A minibinder on the surface of a Rieske domain

The binder covered a patch of a Rieske domain-containing protein from Gammaproteobacteria, made of several short strands and the loops and helical turns between them. The starting design, 70 residues long, met this surface with its N-terminal tail, two helices and the loop after the second helix. All structures and binding outcomes described here were computed, not measured.

Target sequence: MSMASNAERSEALEWFDIAGVDDIIPGTGAPARLGDKQIAVFRDKTNIYAIDNLDPFSDANVLSRGLLADMKGRICVASPVYKQHFCLKTGECLEDATVNVRAYPVTLRDERILVGIAE

Starting binder sequence: MELEYLDKEEQYEIKKEQLKEWLKEEIEEEGYDPDEPFEVLEEILEKYGLIDDDEDFYYEVFEEVEEEMR

Co-folded model of the target and the binder:
């Protein structure tokens, strides 16, 4: 029952215009509030990523303050508190496979950042 | 739905302060050779996989940490 419910929810995305591309300095991240959610938006040289801002190890909304990293070809953020790496594409924690944060689809339209959130 | 204000100066300062804290921790734990001062920085960058296309940023921040610790 819960699996069918999750599959149906993952099929629909609502897209939110959160910022202009130039509002985020390359190499950095910033928080964005979308209702009750706080997400971390990161920009590297070529791409923009969005994940939950909540660090599950510290229970604090801090991932946007982390440092960008490449770990064996995976683009990540290293959390400011305990330095775990979260893959910006998948939300996986590289140090603990049982831990994930949510990664959100991002698209660019007319130099605006749109983040996709499941209904 | 509210877009949170994104202050570019604050984004940069947060990144800088975070890196300073990591550098200070590593220097205190491992020390550094004043004749090879950037070795500890390069070890941190490799250990945590840190990337930035502006390499001068990391070295400039490290120099500030050195002055703050002297």
């Amino acid at each position: 029952m819960s699996m069918a419910s999750n599959a149906e929810r993952s099929e629909a995305l609502e897209w939110f215009d959160i910022a202009g591309v130039d509002d985020i300095i390359p190499g950095t991240g910033a928080p964005a509030r979308l209702g009750d959610k706080q997400i971390a938006v990161f920009r590297d040289k070529t791409n923009i990523y969005a994940i939950d801002n909540l660090d599950p190890f510290s229970d604090a909304n801090v991932l946007s303050r982390g440092l960008l990293a490449d770990m064996k070809g995976r683009i990540c953020v290293a959390s400011p508190v305990y330095k775990q790496h979260f893959c910006l594409k998948t939300g996986e924690c590289l140090e603990d496979a049982t831990v994930n944060v949510r990664a959100y689809p991002v698209t660019l339209r007319d130099e605006r950042i749109l983040v996709g959130i499941a209904e | 739905m509210e877009l949170e204000y994104l202050d570019k100066e604050e984004q940069y300062e947060i990144k800088k302060e975070q890196l300073k804290e990591w550098l200070k921790e590593e220097i205190e734990e491992e020390g550094y050779d004043p004749d090879e001062p950037f070795e500890v920085l390069e070890e941190i960058l490799e250990k945590y996989g840190l990337i930035d296309d502006d390499e001068d940023f990391y070295y400039e921040v490290f120099e500030e940490v050195e002055e703050e610790m002297r």

Each design was made from the baseline, the best binder up to that point, and compared with it. Edited positions always refer to the binder.

The first design changed K to M at position 15 and Y to E at position 48, and it scored far below the baseline. In helix 1, M15 traded a hydrogen bond to the backbone of target G27 for packing on T28. In helix 2, Y48 had lain against target K83 and H85, with a backbone hydrogen bond to H85, whereas E48 only grazed the surface. Either loss could have contributed.

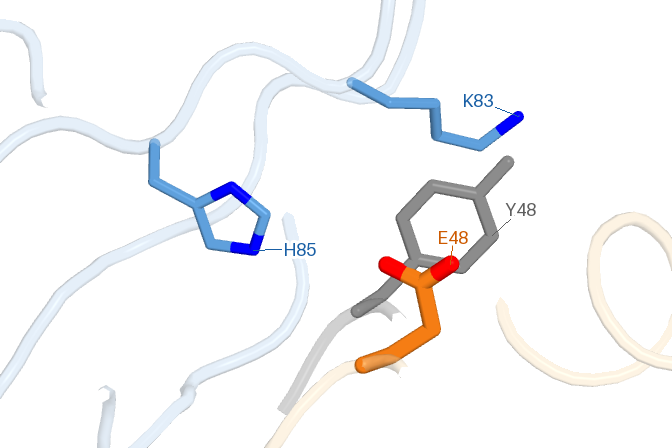
Y to E at position 48, with target K83 and H85; close-ups show the old side chain in gray, the new one in orange and target residues in blue. Dashes in these pictures mark polar contacts in a single prediction; a bond that most other predictions lack is treated as absent in the text.

With K to R at position 8, L to A at position 50 and I to A at position 51, predicted affinity decreased sharply. The binder could not be placed reliably. In the loop after helix 2, L50 had rested on target L67 and I51 on L68, A69 and D70, so the alanines plausibly removed needed hydrophobic surface.

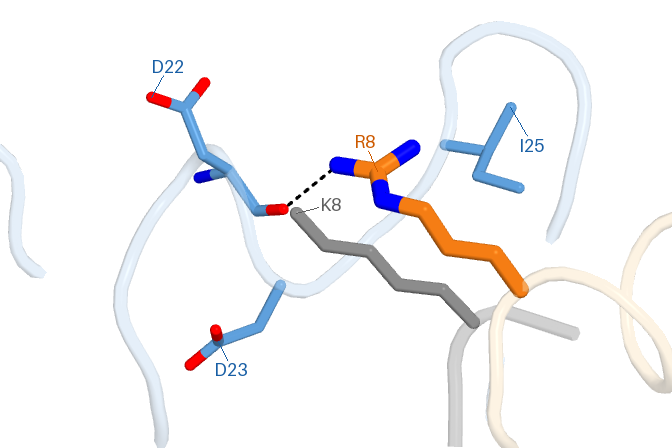
K to R at position 8, with target D22, D23 and I25.

Combining E to F at position 2, K to M at position 8 and Q to E at position 18 scored level with the baseline. In the tail, F2 formed a main-chain hydrogen bond with target R33. In helix 1, E18 left target L67 for a salt bridge with R65, while M8 kept target I25 but lost D23 and the hydrogen bond to the D22 backbone. Gains and losses may have cancelled.

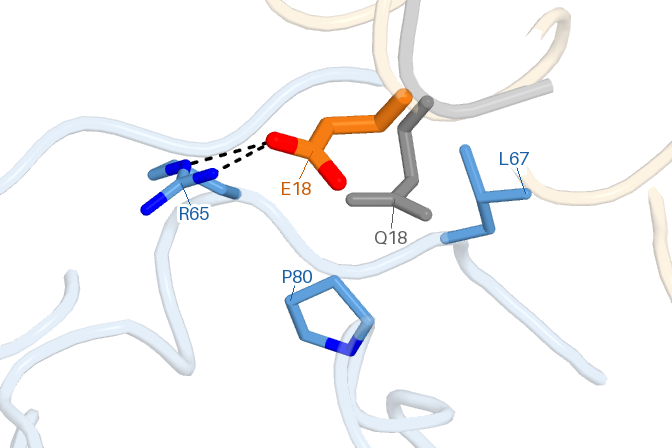
Q to E at position 18, with target R65, L67 and P80.

The edits L to W at position 6, W to Y at position 22 and G to T at position 49 were predicted to weaken binding. W6 covered more of the target, including A19, D23 and I24, but Y22 no longer reached target A78. T49 lost the main-chain hydrogen bond to target D70, and neighboring binder Y48 lost its bond to H85. The loop may depend on a backbone shape that suits glycine.

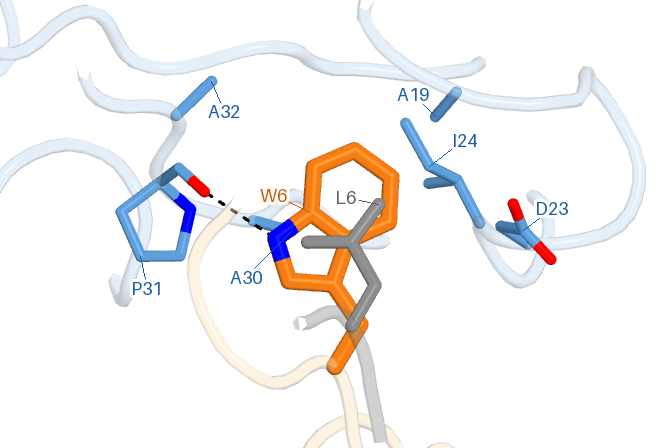
L to W at position 6, with target A19, D23, I24, A30, P31 and A32.

Changing Y to W at position 12 and L to E at position 19, both in helix 1, brought a large decrease in predicted affinity. No dependable pose emerged. Binder Y12 had hardly met the target, but L19 had packed against target L67, so a charge beside that leucine was the likelier cause.

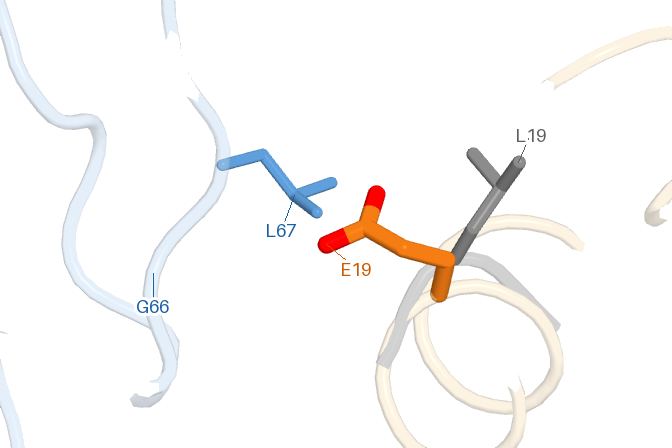
L to E at position 19, laid onto the earlier design's pose, with target G66 and L67.

The next design carried E to R at position 2, E to R at position 25 and I to H at position 51. It scored far below the baseline. R2 bonded to the backbone of target R33, but R25 replaced a salt bridge to target K83 with a like charge. H51 also gave up the main-chain hydrogen bond to target L68 and nearly all of isoleucine's packing.

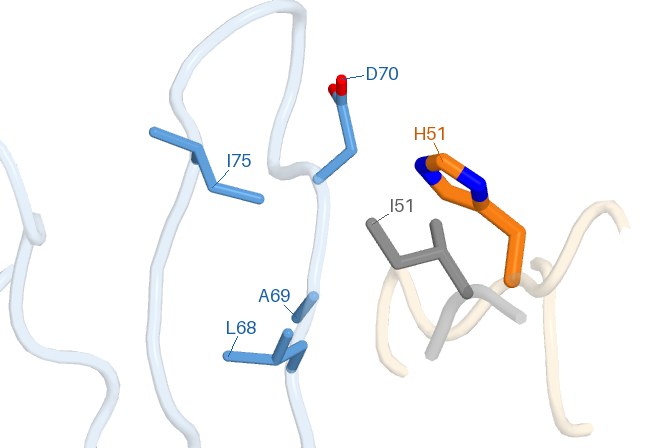
I to H at position 51, with target L68, A69, D70 and I75.

Predicted affinity increased with Y to D at position 5, W to F at position 22 and I to K at position 51. K51 preserved isoleucine's contacts and added a salt bridge to target D44, as suits a long aliphatic chain with a charged tip. F22 stayed on target L67 and K83, and D5 made no lasting contact, although nearby binder L3 gained a main-chain bond to target I18. No single edit could be credited, and all three entered the baseline.

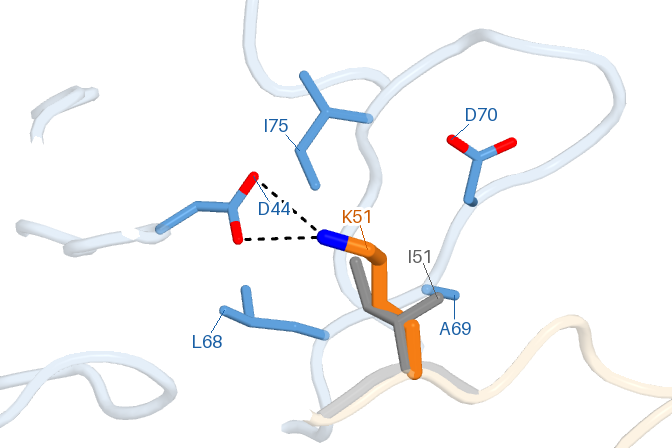
I to K at position 51, with target D44, L68, A69, D70 and I75.

Together, L to Y at position 19 and E to K at position 25 were predicted to weaken binding greatly. The complex was too uncertain to read contacts from. Tyrosine may have been too bulky beside target L67, and K25 would have put a positive charge next to target K83.

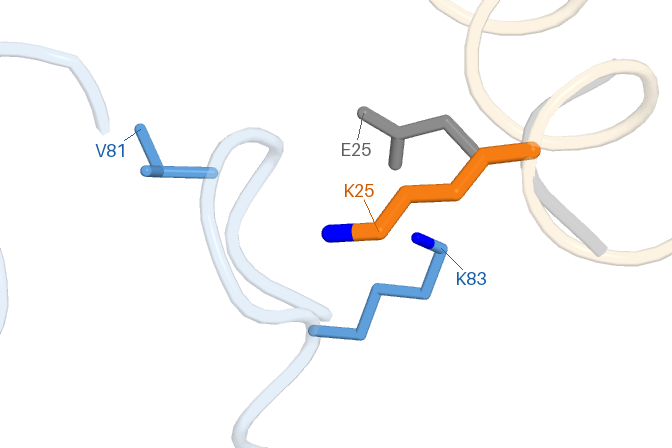
E to K at position 25, laid onto the earlier design's pose, with target V81 and K83.

A design with E to N at position 2 and E to L at position 4 scored above the baseline. Binder E4 had bonded to the backbone of target P31 and paired with R33. L4 instead settled among target A19, D23, I24, A30 and V41, a largely nonpolar group well suited to leucine. N2 only brushed the surface, which pointed to L4 as the probable source of the gain. Both edits were kept.

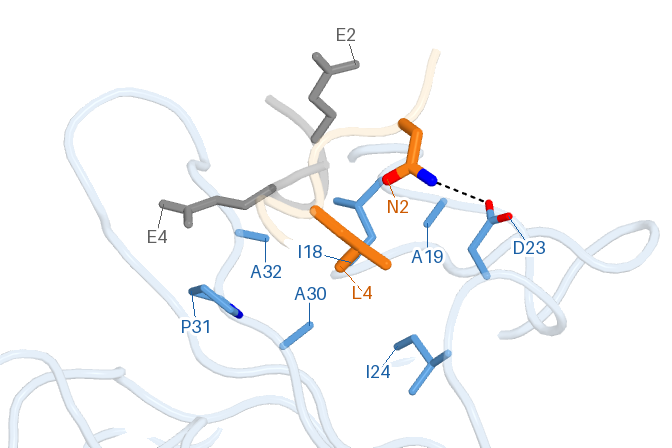
E to L at position 4 and E to N at position 2, with target I18, A19, D23, I24, A30, P31 and A32.

The pair M to Q at position 1 and E to D at position 25 was predicted to strengthen binding, and it joined the baseline. Q1 retained a backbone hydrogen bond to target R112, and D25 retained the salt bridge to target K83. Farther off, binder K51 regained contacts with target D44 and L68, but the contacts at the edited positions did not explain the gain.

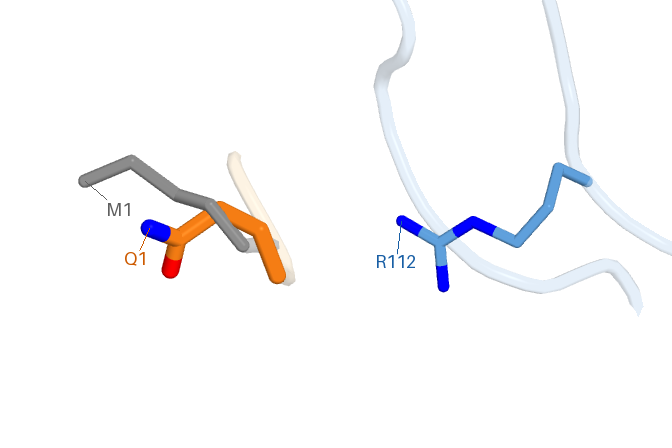
M to Q at position 1, with target R112.

After K to P at position 8 and E to L at position 43, the design scored far below the baseline. P8 held only target I25, losing D22 and D23, and binder Q1 and L3 lost their backbone hydrogen bonds to the target. Position 43, in helix 2, made no lasting contact before or after. Methionine had shed the same contacts at position 8 without net cost, so proline's rigid backbone or the other edit may have mattered.

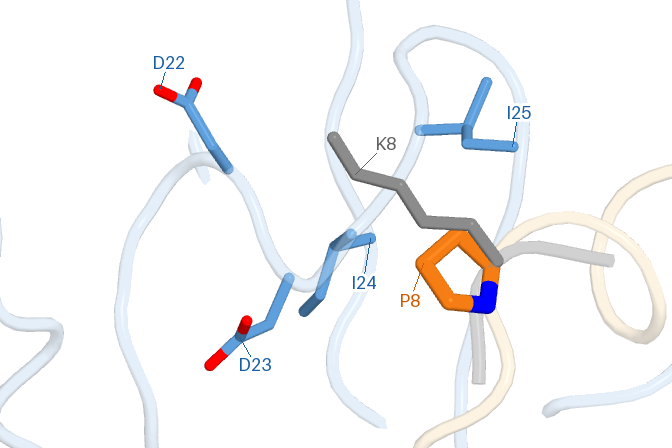
K to P at position 8, with target D22, D23, I24 and I25.

Pairing K to P at position 8 with Y to Q at position 48 decreased predicted affinity steeply. P8 again kept only target I25. Like glutamate before it, Q48 failed to replace the aromatic ring against target K83 and H85, and binder K51 came away from target L68 and D70. The tyrosine may have helped hold the following loop in place.

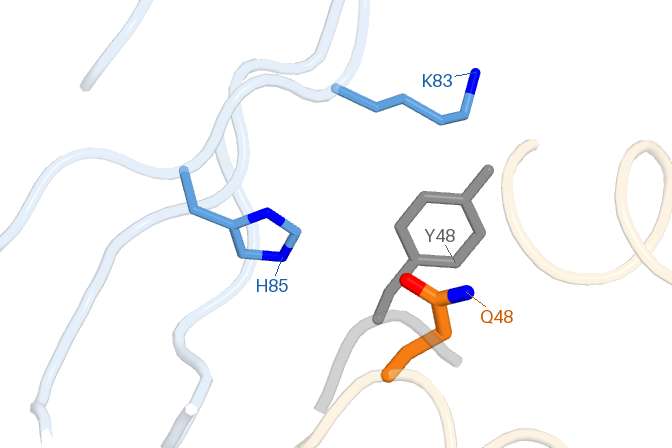
Y to Q at position 48, with target K83 and H85.

The design with Q to L at position 1 and K to N at position 51 scored below the baseline. L1 kept the bond to target R112, which ran through the binder's backbone. The short, neutral N51 lost the salt bridge to target D44, the main-chain bond to L68 and almost all packing, making it the more likely cause.

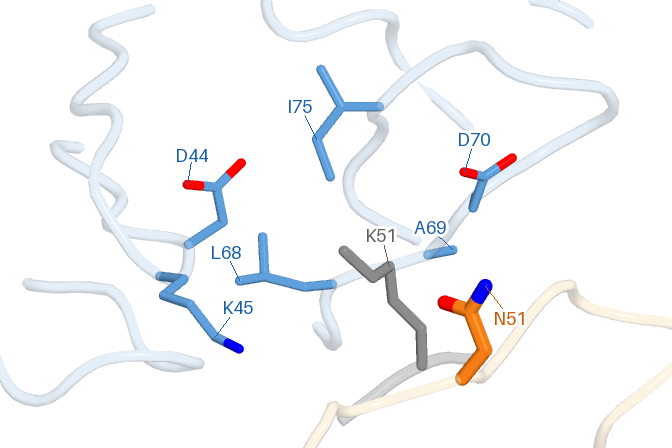
K to N at position 51, with target D44, K45, L68, A69, D70 and I75.

Predicted affinity was essentially unchanged by L to I at position 6 and E to S at position 36. I6 sat on target A30 and P31 just as the similarly sized leucine had, and position 36 lay in a loop outside the interface. The baseline was retained.

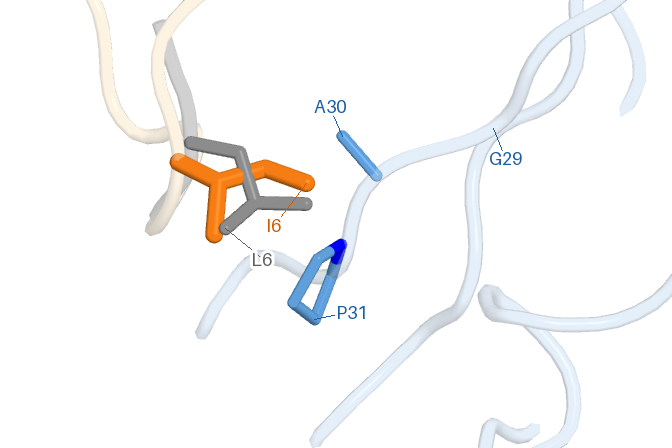
L to I at position 6, with target G29, A30 and P31.

Introducing Q to T at position 18 and I to L at position 44 increased predicted affinity, and both edits were carried forward. Binder Q18 had by then rested only on target R65. The compact T18 hydrogen-bonded to the R65 backbone and packed on L67 and P80, fitting threonine's hydroxyl and methyl groups. Along the same helix, K15 recovered its bond to target G27 and F22 reached target A78. Binder L44 made no lasting target contact, though an indirect effect remained possible.

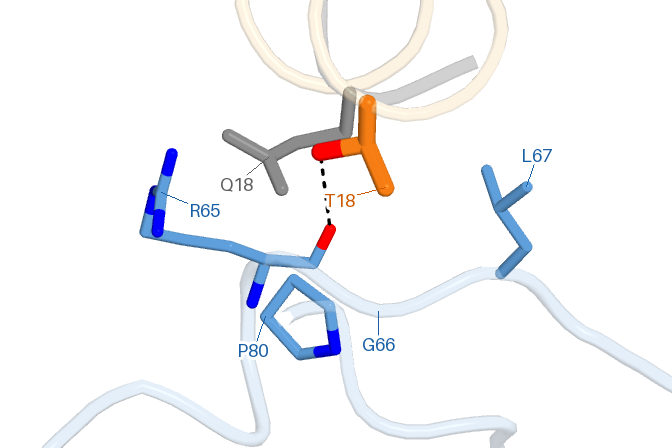
Q to T at position 18, with target R65, G66, L67 and P80.

Binding was predicted to weaken greatly with Q to K at position 11, F to Y at position 22 and L to A at position 50. No trustworthy pose was found. Binder Q11 had hydrogen-bonded to target T28 and the backbones of D23 and I25, a network lysine could hardly reproduce because its side chain only donates hydrogen bonds. The other two edits altered the cover over target L67, so the cause could not be narrowed down.

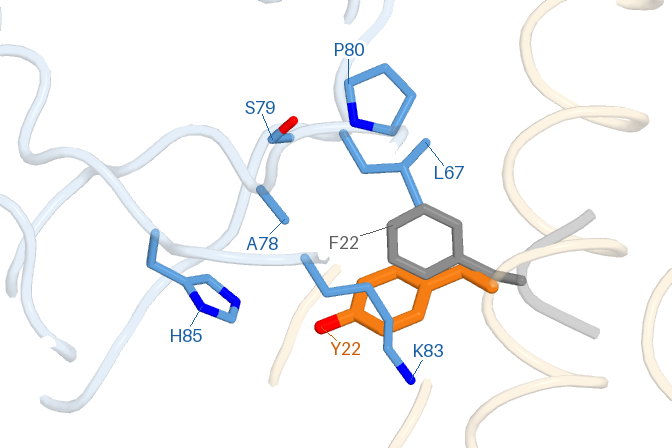
F to Y at position 22, with target L67, A78, S79, P80, K83 and H85.

With N to R at position 2, K to P at position 8 and F to W at position 22, the design scored below the baseline. R2 formed a salt bridge with target D23, and W22 added packing and a hydrogen bond at target P80. However, P8 lacked the bond to target D22, and binder D25 lost its salt bridge to target K83. The added contacts apparently did not compensate.

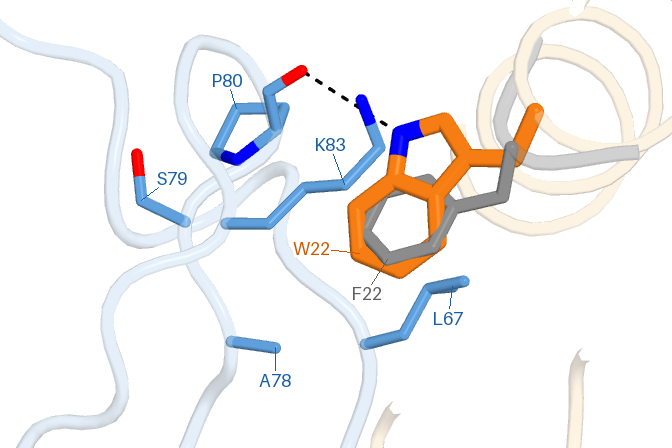
F to W at position 22, with target L67, A78, S79, P80 and K83.

The best design overall was the baseline reached with T18 and L44, which also carried Q1, N2, L4, D5, F22, D25 and K51. It scored far above the starting design, and its modelled interface was confident.

Final binder sequence: QNLLDLDKEEQYEIKKETLKEFLKDEIEEEGYDPDEPFEVLEELLEKYGLKDDDEDFYYEVFEEVEEEMR

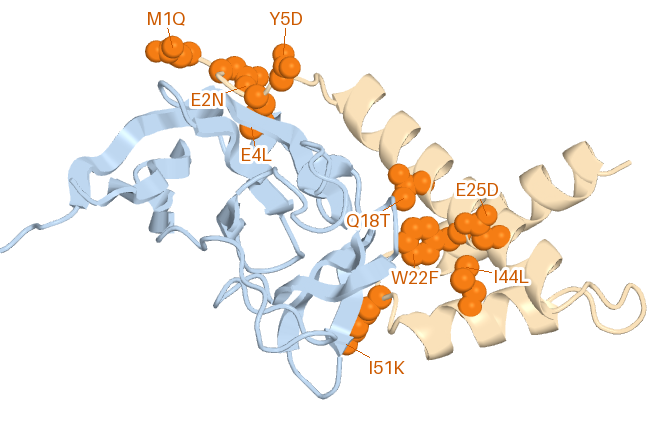
The whole final complex, with the target in pale blue, the binder in pale orange and side chains that differ from the start as orange spheres.

The predictions favored a binder that surrounded target L67 with the nonpolar L19, F22 and L50 and the small, partly polar T18. In the tail they favored leucine at position 4, against target A19, I24, A30 and V41, and leucine or isoleucine at position 6. Binder K8, Q11 and K15 supplied hydrogen bonds to the target segment from D22 to T28. Target K83 was best met by an acidic residue at position 25 and by tyrosine at position 48, which also covered H85. Binder G49 and K51 made main-chain bonds to target D70 and L68; lysine suited position 51, although its salt bridge to target D44 was absent from the final model.

The predictions disfavored designs with a positive charge at position 25, glutamate or tyrosine at 19, glutamate or glutamine at 48, alanine at 50, alanine, histidine or asparagine at 51, or proline at 8. Because every edit was tested alongside others, these preferences remained inferences.